# Redesigning a minibinder against a periplasmic heavy metal sensor

The target was a periplasmic heavy metal sensor from unclassified Elusimicrobiota.

Target sequence (possibly one domain of the protein): MEKEHRWVRAAFGAFLLGLAAAGPLRAEGSSGPSLARRPVLEAVFQNLGRLAELRKTLDLSAEQQEKLQELFRSRRPEVLKAVRAVRDGREKVLAAVRADKPDDAAIRKAVAALTGPLTEAALLRARVRREALVLLTPKQRTQVDDFMGTADARMDSAFQELEAK

Starting binder: MDEIKEKVKEIAELMYESNSDEAVEAFWILVSAVMTSNKKKAKELLEEAKKILKEAIEKDKKKKLKAKK

Predicted starting complex, target first:
């Protein structure tokens, strides 16, 4: 149960996988075009491949597939709203940091204001995860949980590789 | 099958190039495409994600040009 859920960014997308991709990709910068030189991007691509294999292994019924697809489609507006709220909060923090006259109180206020968007993103992630798991059998839920643990570990390893270079 | 995988790879590269919050939207769509067995729906989702990313990249390029002036 030891997870850095500050990877809300990662887990938000990772149940969702999406927020993990945005944050880590920015951290890698804009060097070469090759995936081999971008460990975080490579980890994301590998996790997508593993997700496709998970879908096959789960042996989802047609009804389960349809319900999961509808869940993902129906939650897309909320995911976009949460992402934009986090982005807007991050931009305000950056603006406070870049101000001509450094102001620790302004930076602290901006960081505090980011807490709300991050909390709402985490709550959305938890809700969507629960809704997805309800559609699955207990065996399928175990397979999904195992995948998520492996996917998280792969992202952690990619970040370690990025920092160690 | 291989067509879908290649498109996913192309979109992942565009996500990296866009370096924007829109990449998260595209990623969400990508996950939906990977989880669906309907090839037509999967292709539609992948094209939507690609469009979003290309528009974000173009928008960012115009923004940077304007700021340099």
């Amino acid at each position: 149960m030891e997870k850095e859920h500050r990877w809300v960014r990662a887990a938000f997308g990772a149940f969702l996988l999406g927020l993990a991709a945005a944050g880590p990709l920015r951290a890698e910068g804009s060097s070469g075009p090759s995936l081999a030189r971008r460990p975080v991007l490579e980890a994301v691509f590998q996790n997508l491949g593993r997700l496709a294999e998970l879908r096959k292994t789960l042996d989802l019924s047609a009804e389960q597939q349809e319900k999961l697809q509808e869940l993902f489609r129906s939650r897309r507006p909320e995911v976009l709203k949460a992402v934009r709220a986090v982005r807007d909060g991050r931009e305000k923090v950056l603006a406070a940091v870049r101000a001509d006259k450094p102001d620790d109180a302004a930076i602290r206020k901006a960081v505090a204001a980011l807490t709300g968007p991050l909390t709402e993103a985490a709550l959305l992630r938890a809700r969507v995860r629960r809704e997805a798991l309800v559609l699955l059998t207990p065996k399928q839920r175990t397979q999904v949980d195992d995948f998520m643990g492996t996917a998280d570990a792969r992202m952690d390893s990619a970040f370690q590789e990025l920092e160690a270079k | 099958m291989d067509e879908i995988k290649e498109k996913v790879k192309e979109i992942a590269e565009l996500m990296y190039e866009s370096n924007s919050d829109e990449a998260v939207e595209a990623f969400w769509i990508l996950v939906s495409a990977v989880m669906t067995s309907n090839k037509k729906k999967a292709k539609e989702l992948l094209e939507e994600a690609k469009k979003i990313l290309k528009e974000a990249i173009e928008k960012d390029k115009k923004k940077k040009l304007k700021a340099k002036k």

All structures were computed, as was every verdict on whether a substitution strengthened, weakened or maintained binding; nothing was measured.

## 1. K5E

The variant K5E, in the binder's first helix, scored about level with the starting design, which remained the baseline. The lysine had no steady partner, and the glutamate only grazed target A52. The binder shifted, bringing its V8 against target L48 and its F27 against target F15, while its V31 left target L51 and its M35 left target R55. These gains and losses may have offset each other.

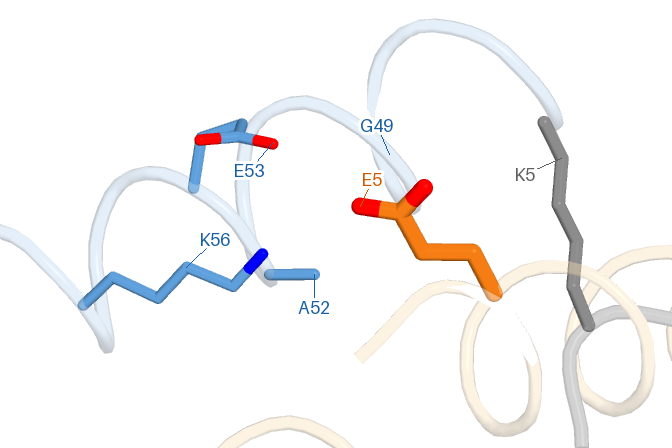
K5E near target G49, A52, E53 and K56, with the old side chain in gray, the new one in orange and target residues in blue. These views use one predicted model apiece and draw its polar contacts as dashes; the text counts only contacts that most of the models share.

## 2. Y16H and V31N

With Y16H in helix 1 and V31N in helix 2, predicted affinity was essentially unchanged. The tyrosine had rested on target L25, R38 and L41, whereas histidine lay against target R37 and hydrogen-bonded to it. Asparagine gave up valine's contact with target L17, stayed on L51 and hydrogen-bonded to N47. Binder S20 also gained a hydrogen bond to target R87. New polar contacts may have made up for the lost packing, and neither substitution was kept.

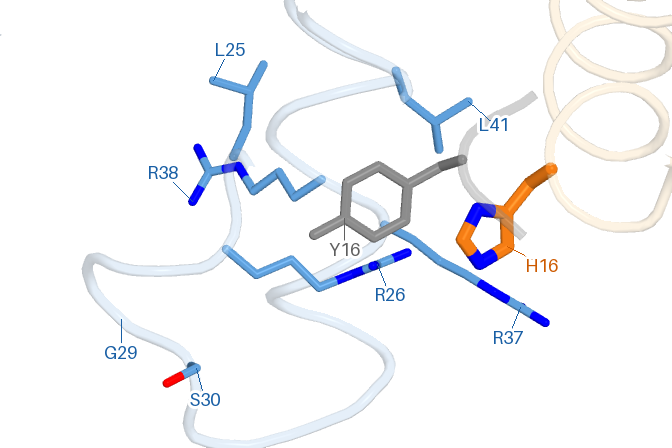
Y16H with target L25, R37, R38 and L41.

## 3. E13K and E25D

Computed binding went down when E13K in helix 1 was paired with E25D in helix 2. Binder E13 had only brushed target P33 and R38, but binder E25 had formed a salt bridge with target R76 and leaned on L80. The variant could not be placed reliably, so its contacts were unknown. The shorter aspartate might have fallen short of R76, or the lysine might have been repelled by R38. Both were dropped.

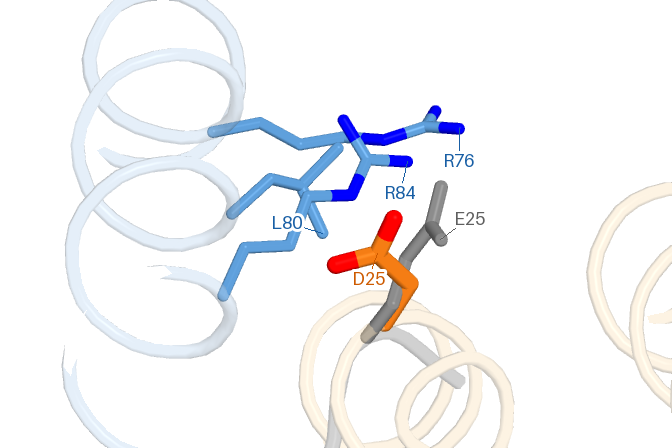
E25D, with the variant laid onto the earlier design's pose, beside target R76, L80 and R84.

## 4. S32P

S32P, in helix 2, scored above the baseline. Serine had made only glancing contact with target F72, while proline settled against both F72 and Q69. Proline usually carries a cost inside a helix because it cannot donate a backbone hydrogen bond. Here the fit of its nonpolar ring against the target's aromatic side chain apparently outweighed any such cost, and the variant became the baseline.

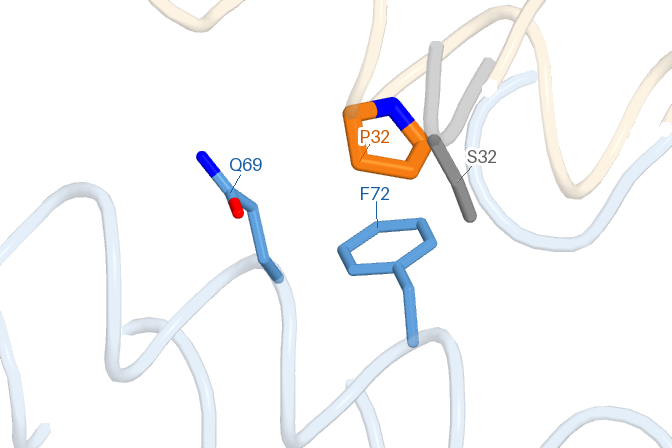
S32P beside target Q69 and F72.

## 5. V8M and I29D

Together, V8M in helix 1 and I29D in helix 2 were computed to be unfavorable and were discarded. The valine had sat against target F45 and the isoleucine against target R76, but the variant gave no dependable binding arrangement. Methionine may have been too long for its space. Aspartate, despite a charge complementary to arginine, may have lacked the nonpolar surface needed to lie along that side chain.

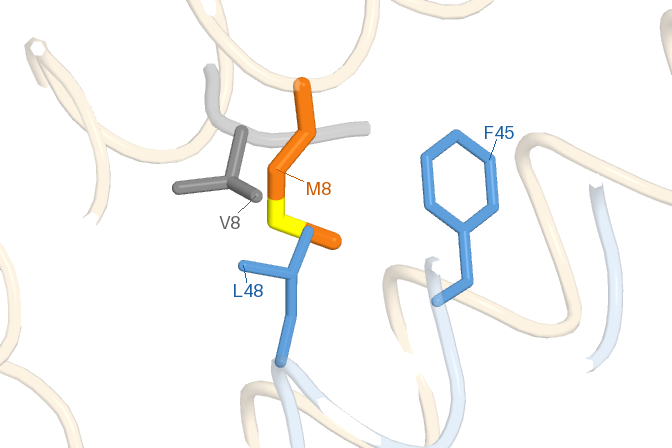
V8M beside target F45 and L48.

## 6. E48V

Predicted affinity decreased with E48V in helix 3. The glutamate had formed a salt bridge with target R76, which valine cannot do, and the binder's position became uncertain. Because this substitution came alone, it pointed directly to the value of binder E48, probably as a charge partner for R76. The baseline kept its glutamate.

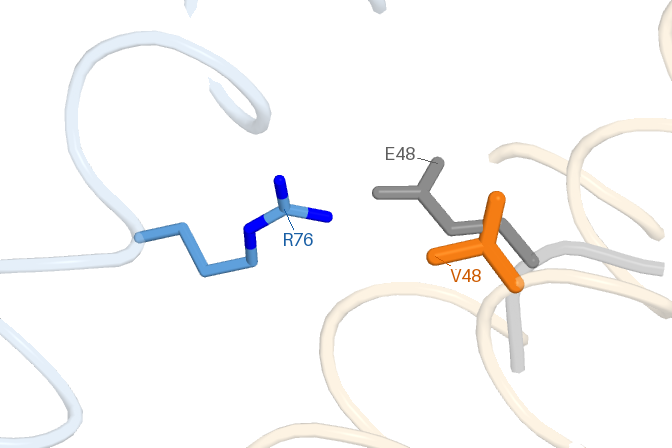
E48V beside target R76.

## 7. W28F and K41D

A variant carrying W28F in helix 2 and K41D in helix 3 scored below the baseline and was set aside. The tryptophan had nestled among target L16, F72, R76 and V79 and hydrogen-bonded to the backbone of F72, while the lysine had scarcely reached target Q69. No trustworthy model of the new complex emerged. Phenylalanine lacks tryptophan's ring NH, so losing that bond was a plausible cause, though the charge reversal could also have contributed.

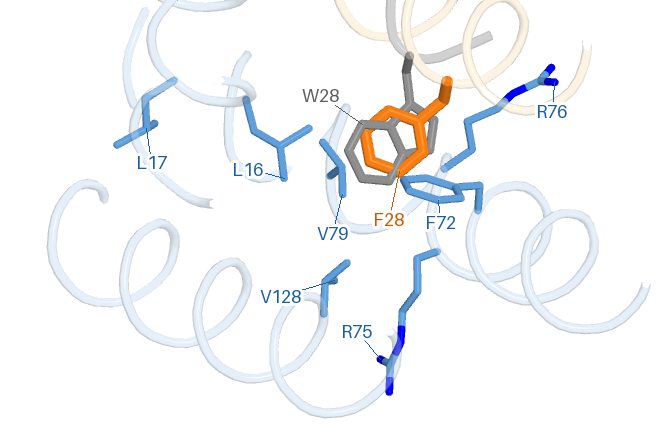
W28F among target L16, F72, R76, V79 and V128.

## 8. F27L and M35L

With F27L and M35L, both in helix 2, computed binding went up. The phenylalanine had touched target V44 and L48, and its replacement kept only V44. At binder position 35, leucine stayed on target L51 and exchanged R55 for L60, while binder K41 came to rest on target Q69. A branched hydrophobic side chain may have suited the target's leucines better than flexible methionine, although neither substitution was tested alone. Both entered the baseline.

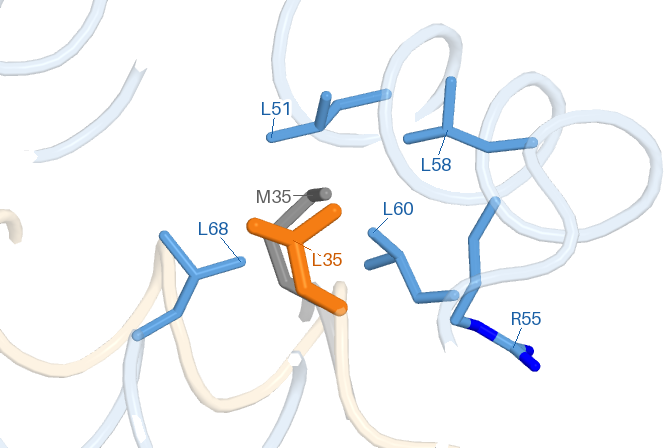
M35L among target L51, R55, L58, L60 and L68.

## 9. K9R and D21V

K9R in helix 1 and D21V in helix 2 together increased predicted affinity. The lysine had lacked a steady contact in the baseline, but in a shifted pose arginine lay against target F45. Valine gave up aspartate's salt bridge with target R87, yet stayed against R84 and R87 and added V83. Exposed salt bridges compete with water and can be worth little, so the extra packing at either site may have more than repaid the loss. Both substitutions were carried forward.

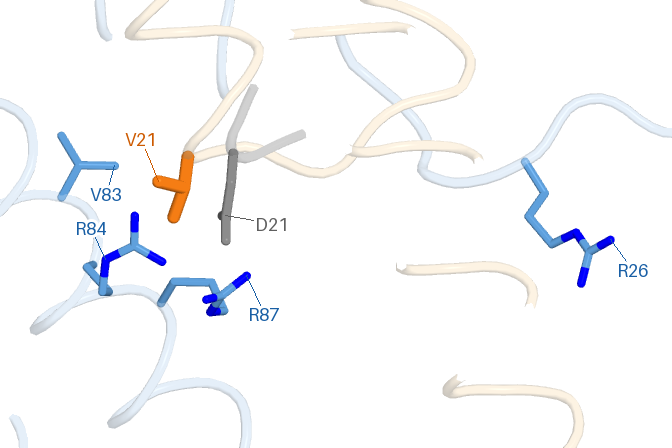
D21V with target R26, V83, R84 and R87.

## 10. A12V, S20I and V31I

The combination of A12V in helix 1 with S20I and V31I in helix 2 was computed to be favorable. Binder V12 kept alanine's contact with target F45 and added L41. Where serine had skimmed target V83 and R87, binder I20 pressed against target L19 and R87. Binder I31 retained target F72 and also reached F15. Each substitution added nonpolar bulk, suggesting a better-filled interface, though their shares could not be separated. This variant became the baseline.

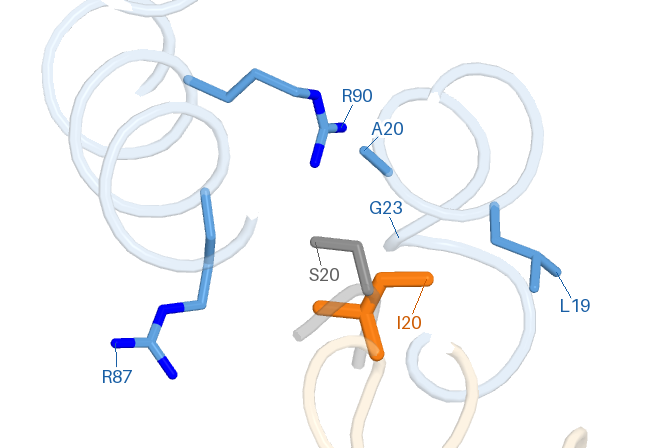
S20I with target L19, A20, G23, R87 and R90.

## 11. L35V and N38S

L35V in helix 2, with N38S in the following loop, scored far below the baseline. The leucine had bridged target L51 and L60, whereas the asparagine had hardly touched target Q65. The variant's placement was too uncertain to assign new contacts. Valine is shorter than leucine and less suited to helices, making it the likelier cause, but an effect of serine on the loop could not be excluded. Neither was retained.

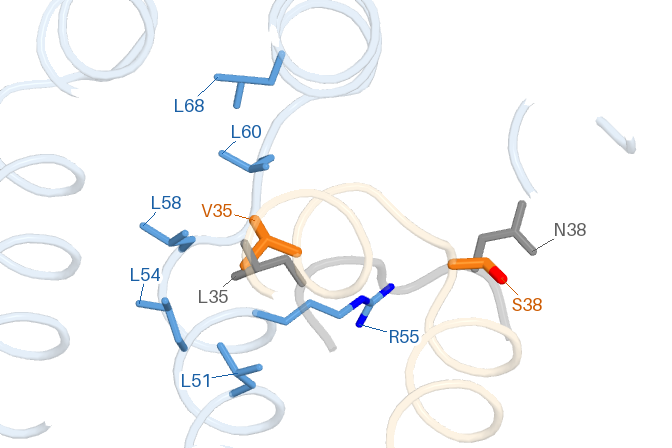
The L35V and N38S variant with target L51, R55, L58, L60 and L68.

## 12. L35Q and E48L

Computed binding went down sharply with L35Q in helix 2 and E48L in helix 3. Glutamine lay against target L51 and R55 and hydrogen-bonded to the L51 backbone, but lost leucine's contact with L60. At binder position 48, the salt bridge to target R76 gave way to a faint touch, and binder V21 also left target R87. The missing salt bridge echoed E48V, and a polar amide among the target's leucines may have added to the cost. The baseline stood.

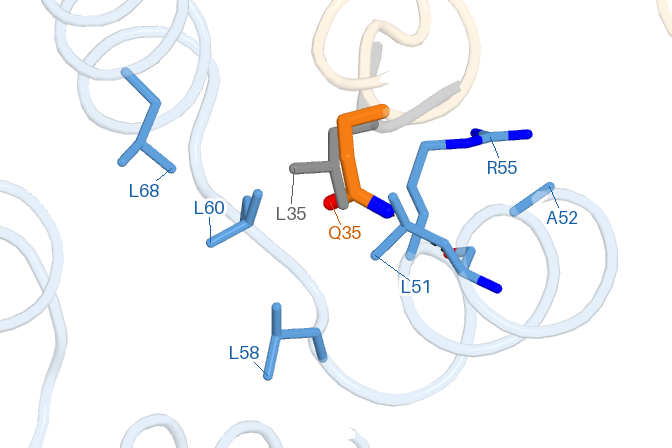
L35Q among target L51, A52, R55, L60 and L68.

## 13. R9M, Y16S and D60E

R9M and Y16S in helix 1, together with D60E in helix 3, left predicted affinity about the same. Methionine took over arginine's contact with target F45, suggesting that this packing did not require a charge. Serine kept tyrosine's contact with target L41 and added a hydrogen bond to R38. Binder position 60 had no steady partner before or after, and binder I20 lost target L19. None of the substitutions was adopted.

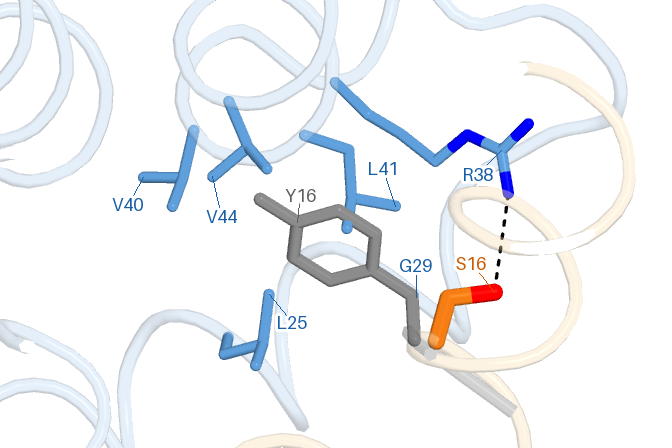
Y16S with target L25, R38, L41 and V44.

## 14. K5E

Tried again in helix 1 of the current baseline, K5E made little difference to computed binding and was not kept. The lysine now rested on target F45, and glutamate did the same. The contact probably relied on the hydrocarbon stem that both side chains share, whichever charge sat at the tip.

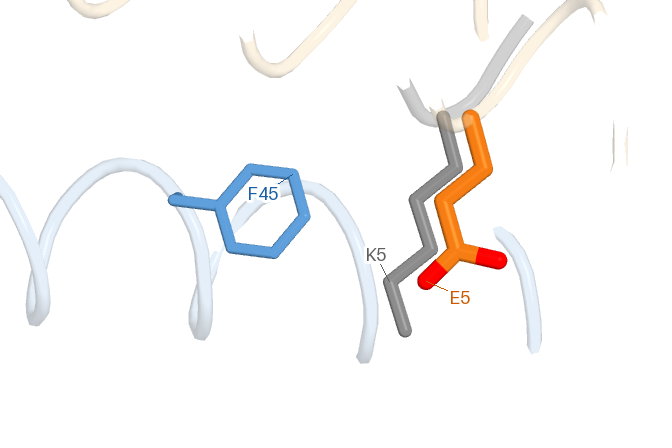
K5E beside target F45.

## 15. E25Y and W28F

E25Y and W28F, both in helix 2, were computed to be strongly unfavorable as a pair. Tyrosine stayed against target R76 and L80 but could not preserve glutamate's salt bridge to R76. Phenylalanine kept target F72, R76 and V79 and picked up L16 and R75, while losing V128 and the hydrogen bond to the F72 backbone. Since plenty of packing survived, the lost polar interactions were a likely explanation. Both substitutions were rejected.

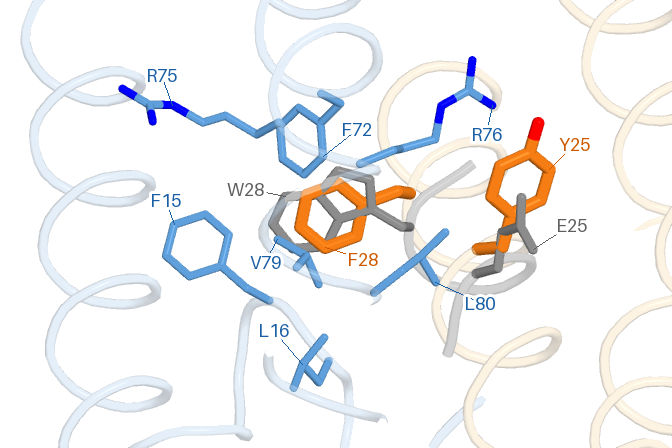
W28F and E25Y with target L16, F72, R75, R76, V79 and L80.

## 16. E17A and N19V

With E17A in helix 1 and N19V in the adjoining loop, predicted affinity decreased. The glutamate had no steady partner, and alanine merely brushed target G23. The asparagine had hydrogen-bonded to target R26, whereas valine made no lasting contact. The binder also moved, taking its Y16 off target L41 and its L27 off target L48. The loop's hydrogen bond may have helped hold both helices in position. The baseline was left unchanged.

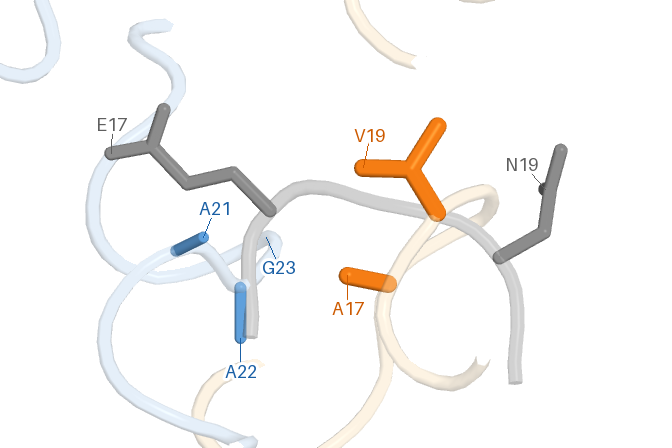
E17A and N19V, with the old binder laid onto the new pose, near target A21, A22 and G23.

## What the predictions favored

The best design was variant 10, which scored far above the start and had a confidently predicted interface. It carried K9R, A12V, S20I, D21V, F27L, V31I, S32P and M35L.

Final binder: MDEIKEKVREIVELMYESNIVEAVEALWILIPAVLTSNKKKAKELLEEAKKILKEAIEKDKKKKLKAKK

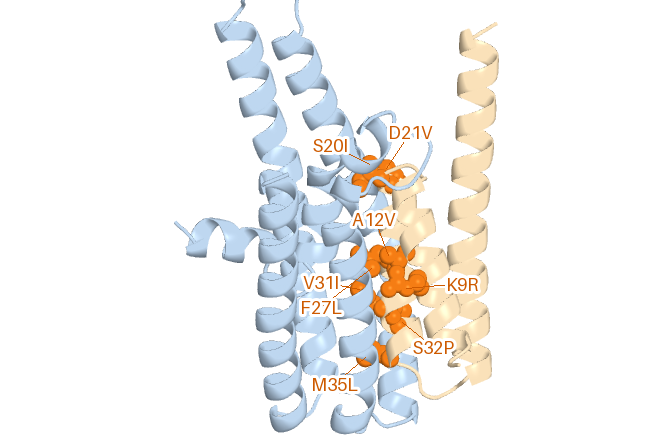
The whole final complex, with the target in pale blue, the binder in pale orange and side chains that differ from the start as orange spheres.

The predictions favored a largely nonpolar face on binder helix 2. At one end, its I20, V21 and V24 covered target L19, V83, R84 and R87. In the middle, its L27, L30 and I31 met target F15, L48 and F72, and farther along its V34 and L35 met target L51, A52 and L60. Binder P32, against target Q69 and F72, was the only gain traced to a single substitution. Helix 1 covered target F45 with V8, V12 and the long side chains at positions 5 and 9. Those last two positions, like binder position 16, tolerated quite different residues.

The predictions also favored keeping particular polar groups on the binder: E25 and E48 paired with target R76, W28 hydrogen-bonded to the backbone of target F72, and N19 hydrogen-bonded to target R26. Variants that replaced any of these, or exchanged binder L35 for a shorter or polar residue, had lower predicted affinity, although only E48 was tested alone. The pattern to aim for, as modelled, was to add nonpolar packing while preserving those polar contacts and the leucine at position 35.